# Minibinder design against a DUF6848 domain-containing protein

Target, a DUF6848 domain-containing protein: MEENRDNSTPKAAADAALTEEQRIKAKYSGEKVYKIAMTLHPDDETEVPVRYFFKRPGNPSYNRYVKTASKDMTGALKTFMFDAVIEESKAQLESDLEEYPALAISVGEKLLSMMGFTDLSNLKKL

Starting binder and first template: DEDLEKALFAILKLQFLKNFAKKLAKISKRYIEMDVQVFDKDGNVVEEEKDNMPALDKEIFEKVEKAADKFMEKLKQ

This is the structural model for those sequences.
């Protein structure tokens, strides 16, 4: 039976045990991080798992979203999402939005809601 | 006051898009399952939410956006 060698192993072996998620949590420690894990079901036989990490952008990003959303909601959501996405997730998000443009609504709406931007109390801060 | 109106319209349009898309997900049987987790500054999960959205193809997505735009035009009158 393998004993718990990871508790006493060298630092290099401990680093190799970290998952991507644990690595991101360590890198962004002290900040609130939002993970969106999704499984896309484009048909009955296909499952496409995707995962992104975000952090809350500053109020200027929300102000830009508000000013532009009435003319181009999808574009405004994409811009907000890219303000919020962490560097490690950016390339994957960009690629997936080209294939699945509806993600701008799905992911963007969820981020605005979970980050507290759709609350009426936040409108008073403008 | 104009900035407040823009914010309210953005919220209303996004709410309409979300609700309409969720109704389409129930009809189409093609959907996105989402699991959103929020980690606090110490790495603990403090919020988790599950949701469904349609896996909208381009044609359905365009129809949803058109419906939202028509709704918002009526609100401006």
């Amino acid at each position: 039976m393998e004993e718990n060698r990871d508790n006493s192993t060298p630092k290099a072996a401990a680093d190799a045990a970290l998952t991507e998620e644990q690595r991101i949590k360590a890198k962004y420690s002290g900040e609130k991080v939002y993970k969106i894990a999704m499984t896309l079901h484009p048909d009955d036989e296909t499952e496409v798992p995707v995962r992104y990490f975000f952090k809350r952008p500053g109020n200027p990003s929300y102000n830009r979203y508000v000013k532009t959303a009435s003319k181009d909601m999808t574009g405004a959501l994409k811009t907000f999402m890219f303000d919020a996405v962490i560097e490690e997730s950016k390339a994957q998000l960009e690629s997936d939005l080209e294939e699945y443009p509806a993600l701008a609504i799905s992911v963007g709406e969820k981020l605005l809601s979970m980050m507290g931007f759709t609350d009426l109390s936040n409108l008073k801060k403008l | 006051d104009e900035d407040l109106e823009k914010a309210l319209f953005a919220i209303l349009k996004l709410q309409f898009l979300k609700n309409f898309a969720k109704k389409l997900a129930k009809i189409s049987k093609r959907y996105i399952e989402m699991d959103v987790q929020v980690f606090d500054k110490d790495g603990n999960v403090v919020e988790e939410e599950k949701d469904n959205m349609p896996a909208l193809d381009k044609e359905i997505f365009e129809k949803v956006e058109k419906a939202a735009d028509k709704f918002m035009e009526k609100l401006k009158q």

All structures and binding outcomes here are computer predictions, not measurements.

1. Glu33Tyr and Gln37Ser change the binder's first strand, where the old residues pair backbone to backbone with target Thr39 and Lys35. Gly43Pro replaces a loop glycine whose backbone hydrogen-bonds to target Lys25. For this variant, the interface is predicted to bind far worse, and no reliable placement emerges. Proline may distort the loop, but the effects of the three changes are not separated here.

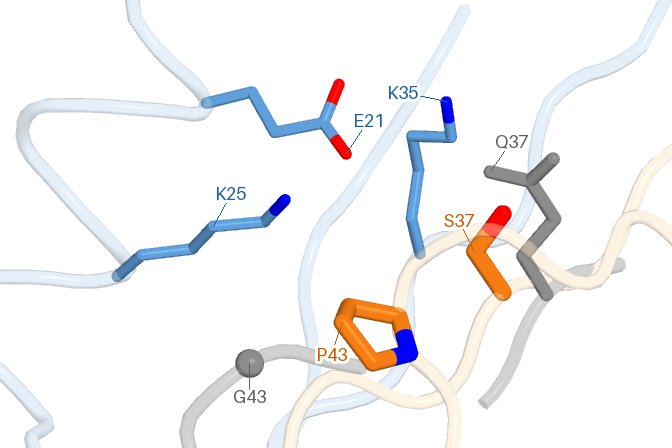
Gln37Ser and Gly43Pro near target Glu21, Lys25 and Lys35, with old side chains in gray, new ones in orange and target residues in blue. Only one of the repeated predictions is pictured each time, with dashes for its possible hydrogen bonds; only those that persist from model to model count as bonds in the text.

2. Arg30Ser shortens a loop residue that grazes target His41 and Pro42. Phe39Arg replaces a first-strand ring lying against target Glu21, Lys25, Val33 and Lys35. When the pair is modeled, the complex is destabilized, and the template stays. The binder's position becomes uncertain; one possible cause is repulsion between the new arginine and the target lysines.

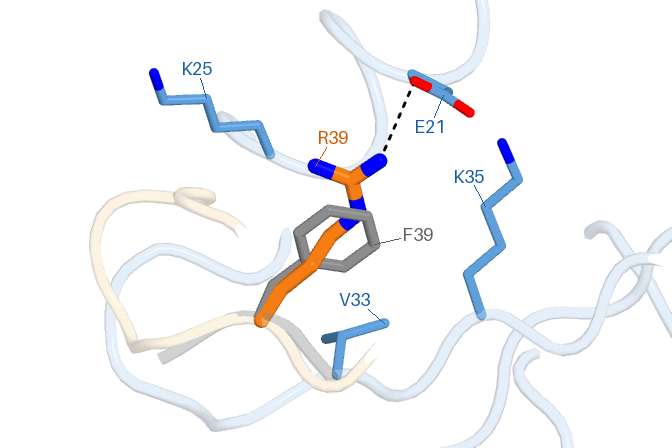
Phe39Arg beside target Glu21, Lys25, Val33 and Lys35.

3. Leu17Asn alters a first-helix contact with target Ile105. Tyr31Gln and Glu33Leu alter strand residues that respectively touch target His41 and pair with target Thr39. Should these be adopted, the target is expected to be held more weakly, so they are dropped. The new contacts cannot be assigned, though trading leucine and tyrosine for polar amides plausibly costs packing.

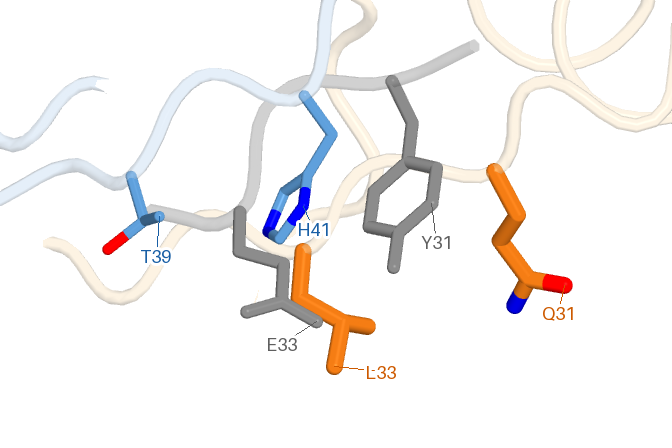
Glu33Leu and Tyr31Gln, overlaid on the template's pose, with target Thr39 and His41.

4. Val36Pro replaces a mid-strand valine that rests against target Ile36, Lys110 and Met114. With this change on the binder, predicted affinity falls far below the template's, and the model finds no dependable arrangement. Proline lacks an amide hydrogen and fits strands poorly, so it probably disrupts the pairing of neighboring binder Asp35 and Gln37 with the target backbone.

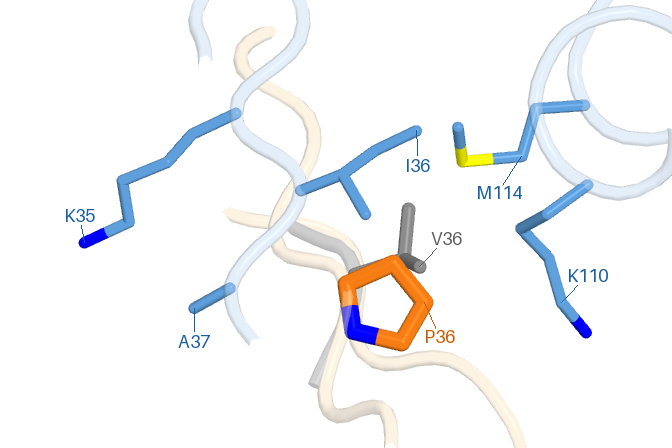
Val36Pro with target Lys35, Ile36, Ala37, Lys110 and Met114.

5. Lys41Arg changes a loop residue that touches target Gly30 and shares a backbone hydrogen bond with it. For this variant, the predicted interface binds about as well, and the template is retained. Arginine still touches target Gly30, without the hydrogen bond, suggesting that either long, positive side chain serves.

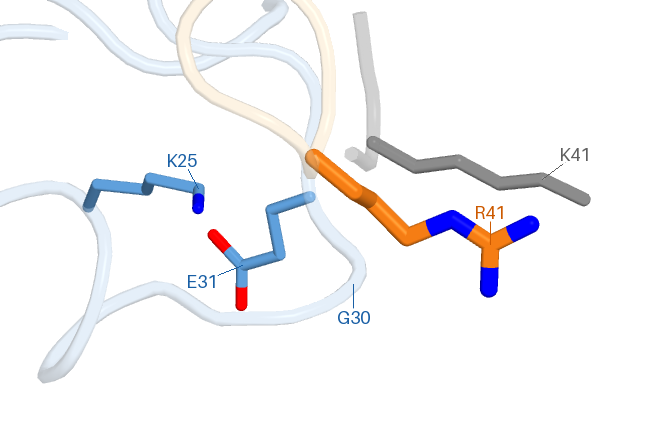
Lys41Arg near target Lys25, Gly30 and Glu31.

6. Tyr31Phe removes the hydroxyl from the ring against target His41, while Glu47Lys reverses a second-strand charge that only brushes target Met114. When both are modeled, the complex is essentially unaffected, and neither is kept. Neither new residue contacts the target consistently, and binder Leu56 loses its packing against target Ala102. These contacts seem to contribute little in this template.

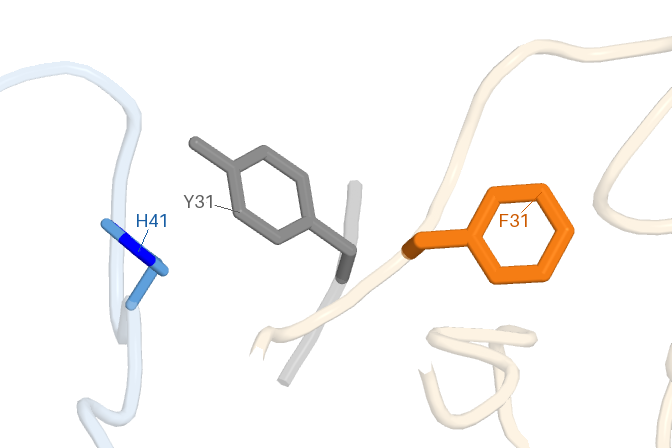
Tyr31Phe beside target His41.

7. Glu33Tyr returns alone, at the strand position paired with target Thr39. Should it be adopted, the target is expected to be held about equally tightly; the template stands. The tyrosine lies against target His41 and pairs with that backbone instead, while binder Phe39 loses target Val33 and binder Ile11 loses target Leu123. This tolerance points to Gln37Ser, Gly43Pro or the combination as the problem in round 1.

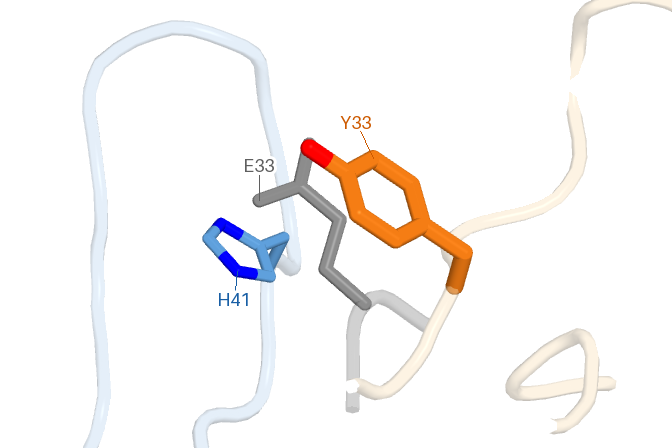
Glu33Tyr beside target His41, with the template overlaid on the new pose.

8. Leu4Tyr enlarges a first-helix residue in contact with target Leu123. With this change on the binder, computed affinity roughly matches that of the template, which stays. Tyrosine keeps the contact, so either bulky side chain seems adequate. Elsewhere, binder Leu12 gains target Leu120 and binder Val36 loses target Met114.

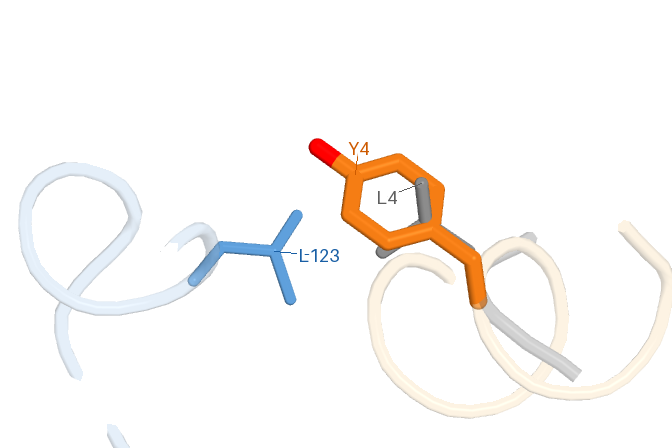
Leu4Tyr beside target Leu123.

9. Ala7Ser changes a helix residue against target Val66 and Leu123. Ile32Leu changes a strand residue against target Met38 and Leu40, and Phe39Met removes the ring by target Glu21, Lys25, Val33 and Lys35. For this variant, predicted binding is little different, and nothing carries forward. The serine only skims the target, the leucine meets target Leu40, Tyr100 and Leu103, and the methionine retains only target Lys35. Gains elsewhere, including a hydrogen bond from binder Arg30 to the backbone of target Pro42, may offset the losses.

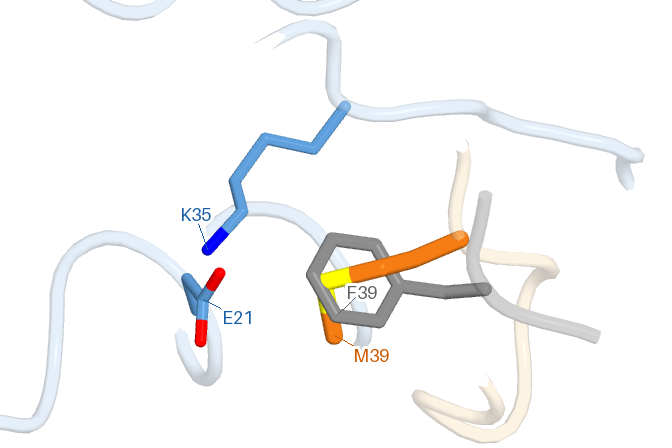
Phe39Met near target Glu21 and Lys35, with the template overlaid on the new pose.

10. Ala10Ile enlarges a helix residue lightly touching target Tyr65, Ala69 and Met73. Gln37Asp changes the residue paired with target Lys35, and Phe39Val removes the ring beside that lysine. When the set is modeled, the complex is destabilized, leaving no trustworthy contacts to inspect. Aspartate is a poor strand former, valine has less reach than phenylalanine, and isoleucine may crowd the target helix; any could contribute.

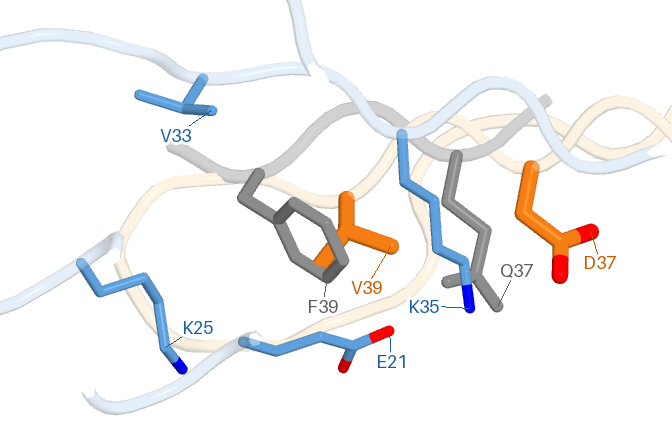
Phe39Val and Gln37Asp with target Glu21, Lys25, Val33 and Lys35.

11. Val36Ala trims the strand residue against target Ile36, Lys110 and Met114. Phe61His changes a second-helix ring against target Thr74, Ala102 and Ile105. Should both be adopted, the target is expected to be held far more tightly, and this variant becomes the template. The alanine retains target Lys110 and Met114. The histidine sits against target Pro101, Ala102 and Ile105 and hydrogen-bonds to target Thr74, whose backbone also gains a bond from binder Glu65. A polar ring plausibly suits this partly polar patch, although neither change is tested alone.

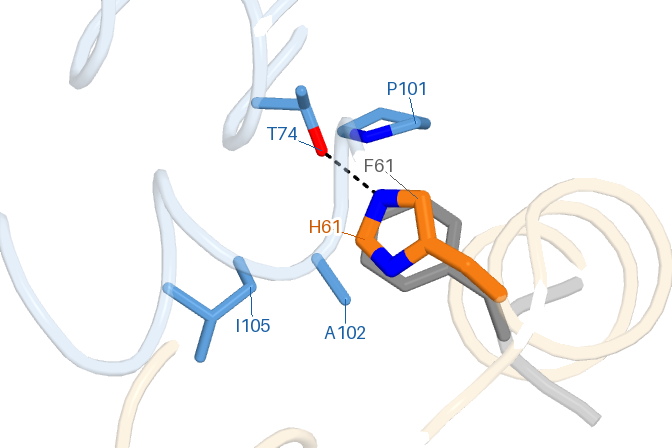
Phe61His among target Thr74, Pro101, Ala102 and Ile105.

12. Ala10Tyr puts a large ring where alanine skims target Tyr65, Val66, Ala69 and Met73. Leu56Ala shortens a loop residue in marginal contact with target Ala102. With these changes on the binder, predicted affinity drops sharply relative to the template, and the binding geometry is unresolved. Together with round 10, this suggests little room at binder position 10, though losing the leucine could also unsettle the loop.

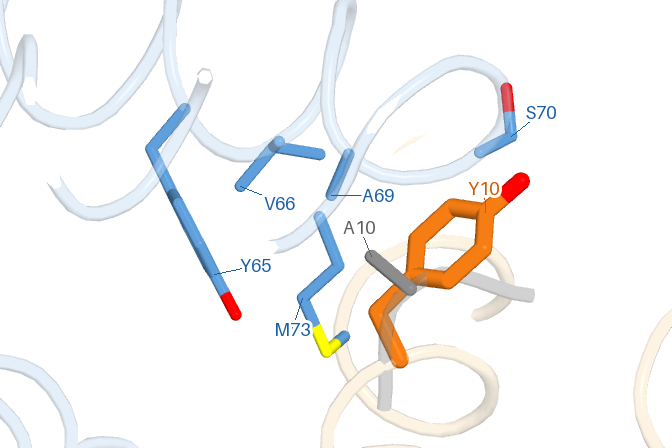
Ala10Tyr facing target Tyr65, Val66, Ala69, Ser70 and Met73.

13. Ala55Leu extends a loop residue that has no lasting contact with the target. For this variant, the interface is predicted to bind better, making it the new template. The leucine reaches target Leu40, Pro42 and Tyr100, probably burying a nonpolar patch that alanine is too short to cover. Binder Arg30 also engages target Pro42, and binder Leu14 meets target Ile105.

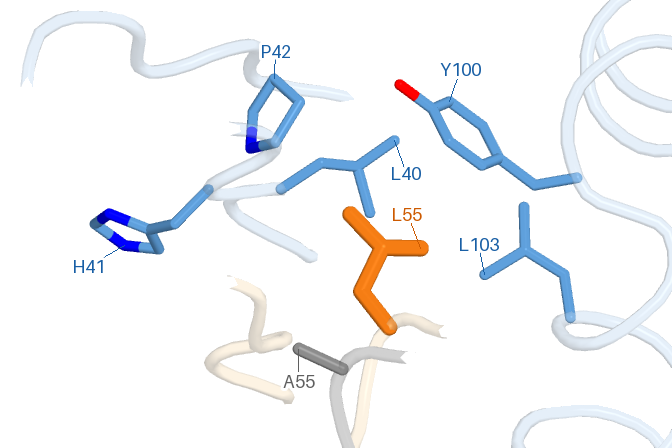
Ala55Leu with target Leu40, His41, Pro42, Tyr100 and Leu103.

14. Phe39Ile replaces the ring against target Glu21, Lys25, Val33 and Lys35, and Leu55Thr replaces the leucine on target Leu40, Pro42 and Tyr100. When the pair is modeled, the complex is strongly destabilized, so the template stays. The isoleucine keeps only target Lys35, losing the backbone bond to target Val33, and the threonine hardly reaches target Tyr100. Binder Leu14 and Leu17 also leave target Ile105. Reduced packing at several sites is the likely cause.

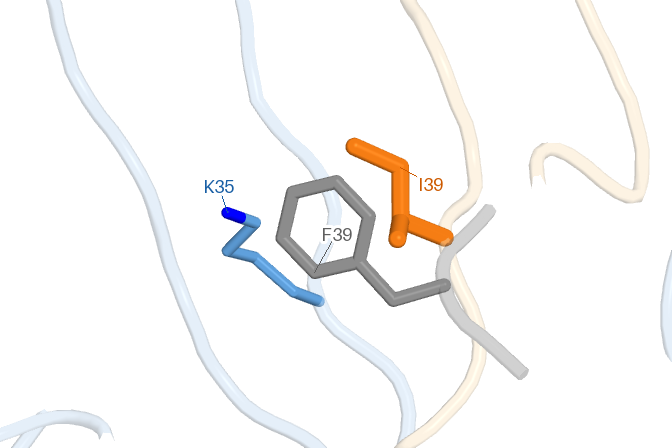
Phe39Ile beside target Lys35, with the template overlaid on the new pose.

15. Ile32Leu alters the strand contact with target Met38, Leu40 and Leu103. Gly43Pro replaces the glycine bonded to target Lys25, and Leu55Thr again removes the leucine from target Leu40, Pro42 and Tyr100. Should these be adopted, the target is expected to be held far more weakly, and they are discarded. No clear binding mode remains. Ile32Leu is tolerated in round 9, whereas the other two each recur in large losses, making them likelier causes.

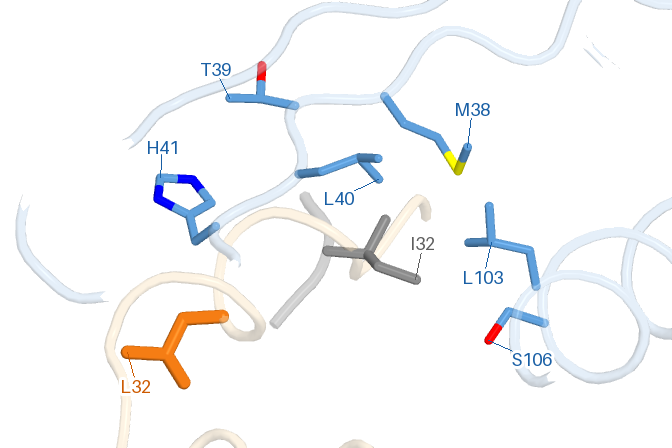
Ile32Leu, overlaid on the template's pose, with target Met38, Thr39, Leu40, His41, Leu103 and Ser106.

16. Lys6Asn changes a first-helix residue grazing target Val66 and Lys67, and Ala7Leu enlarges its neighbor against target Val66. Met53Glu puts a charge on the second strand where it touches target Ser106. With these changes on the binder, predicted affinity increases relative to the template, and all three are kept. Both new helix residues meet target Val66, and the leucine also reaches target Leu123. Binder Lys58 gains a salt bridge to target Glu98, and binder Tyr31 a hydrogen bond to target His41. The glutamate retains target Ser106 but lies near the like-charged target Glu109. The added contacts may outweigh that repulsion, though no single change can be credited.

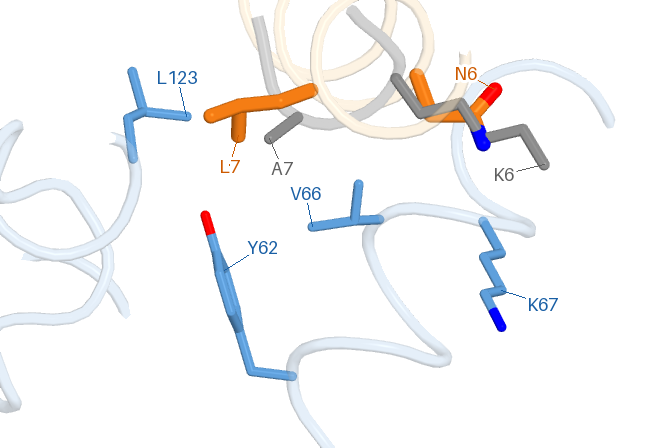
Ala7Leu and Lys6Asn near target Tyr62, Val66, Lys67 and Leu123.

The best design overall carries Lys6Asn, Ala7Leu, Val36Ala, Met53Glu, Ala55Leu and Phe61His. Its interface is modeled with confidence, and it is predicted to bind far better than the start.

Final binder: DEDLENLLFAILKLQFLKNFAKKLAKISKRYIEMDAQVFDKDGNVVEEEKDNEPLLDKEIHEKVEKAADKFMEKLKQ

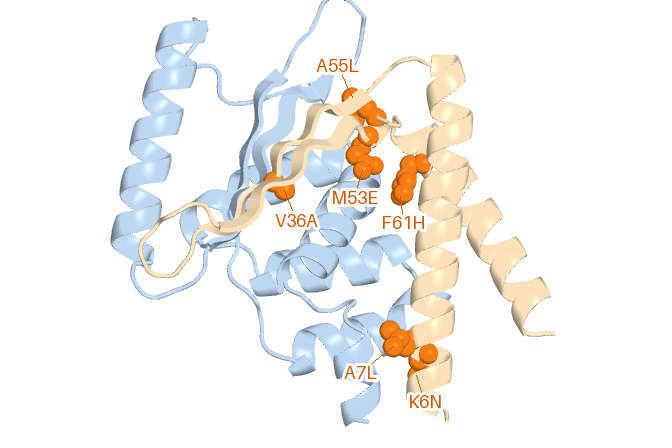
The final complex, with the target pale blue, the binder pale orange and side chains that differ from the start as orange spheres.

The predictions favor a binder whose strand at positions 31 to 39 pairs backbone to backbone with the target from His41 to Val33. Nonpolar side chains support that pairing: binder Ile32 and Met34 around target Met38, and a small residue such as alanine at binder position 36 against target Lys110 and Met114. At binder position 39, phenylalanine makes the broadest contact, although methionine is tolerated in one combination.

Around this strand, the clearest single predicted gain comes from leucine at binder position 55, by target Pro42 and Tyr100. Histidine at binder position 61, bonded to target Thr74, and leucine at binder position 7, against target Val66 and Leu123, are favored as parts of combined changes. The final model also pairs opposite charges: binder Glu49 and Asp51 with target Lys110, binder Lys18 with target Glu109, and binder Lys58 with target Glu98.

On the binder, the predictions disfavor proline at position 36. They also argue against proline at 43, bulky residues at 10, serine or aspartate at 37, arginine or beta-branched residues at 39, and threonine at 55, though each of these is seen only alongside other changes.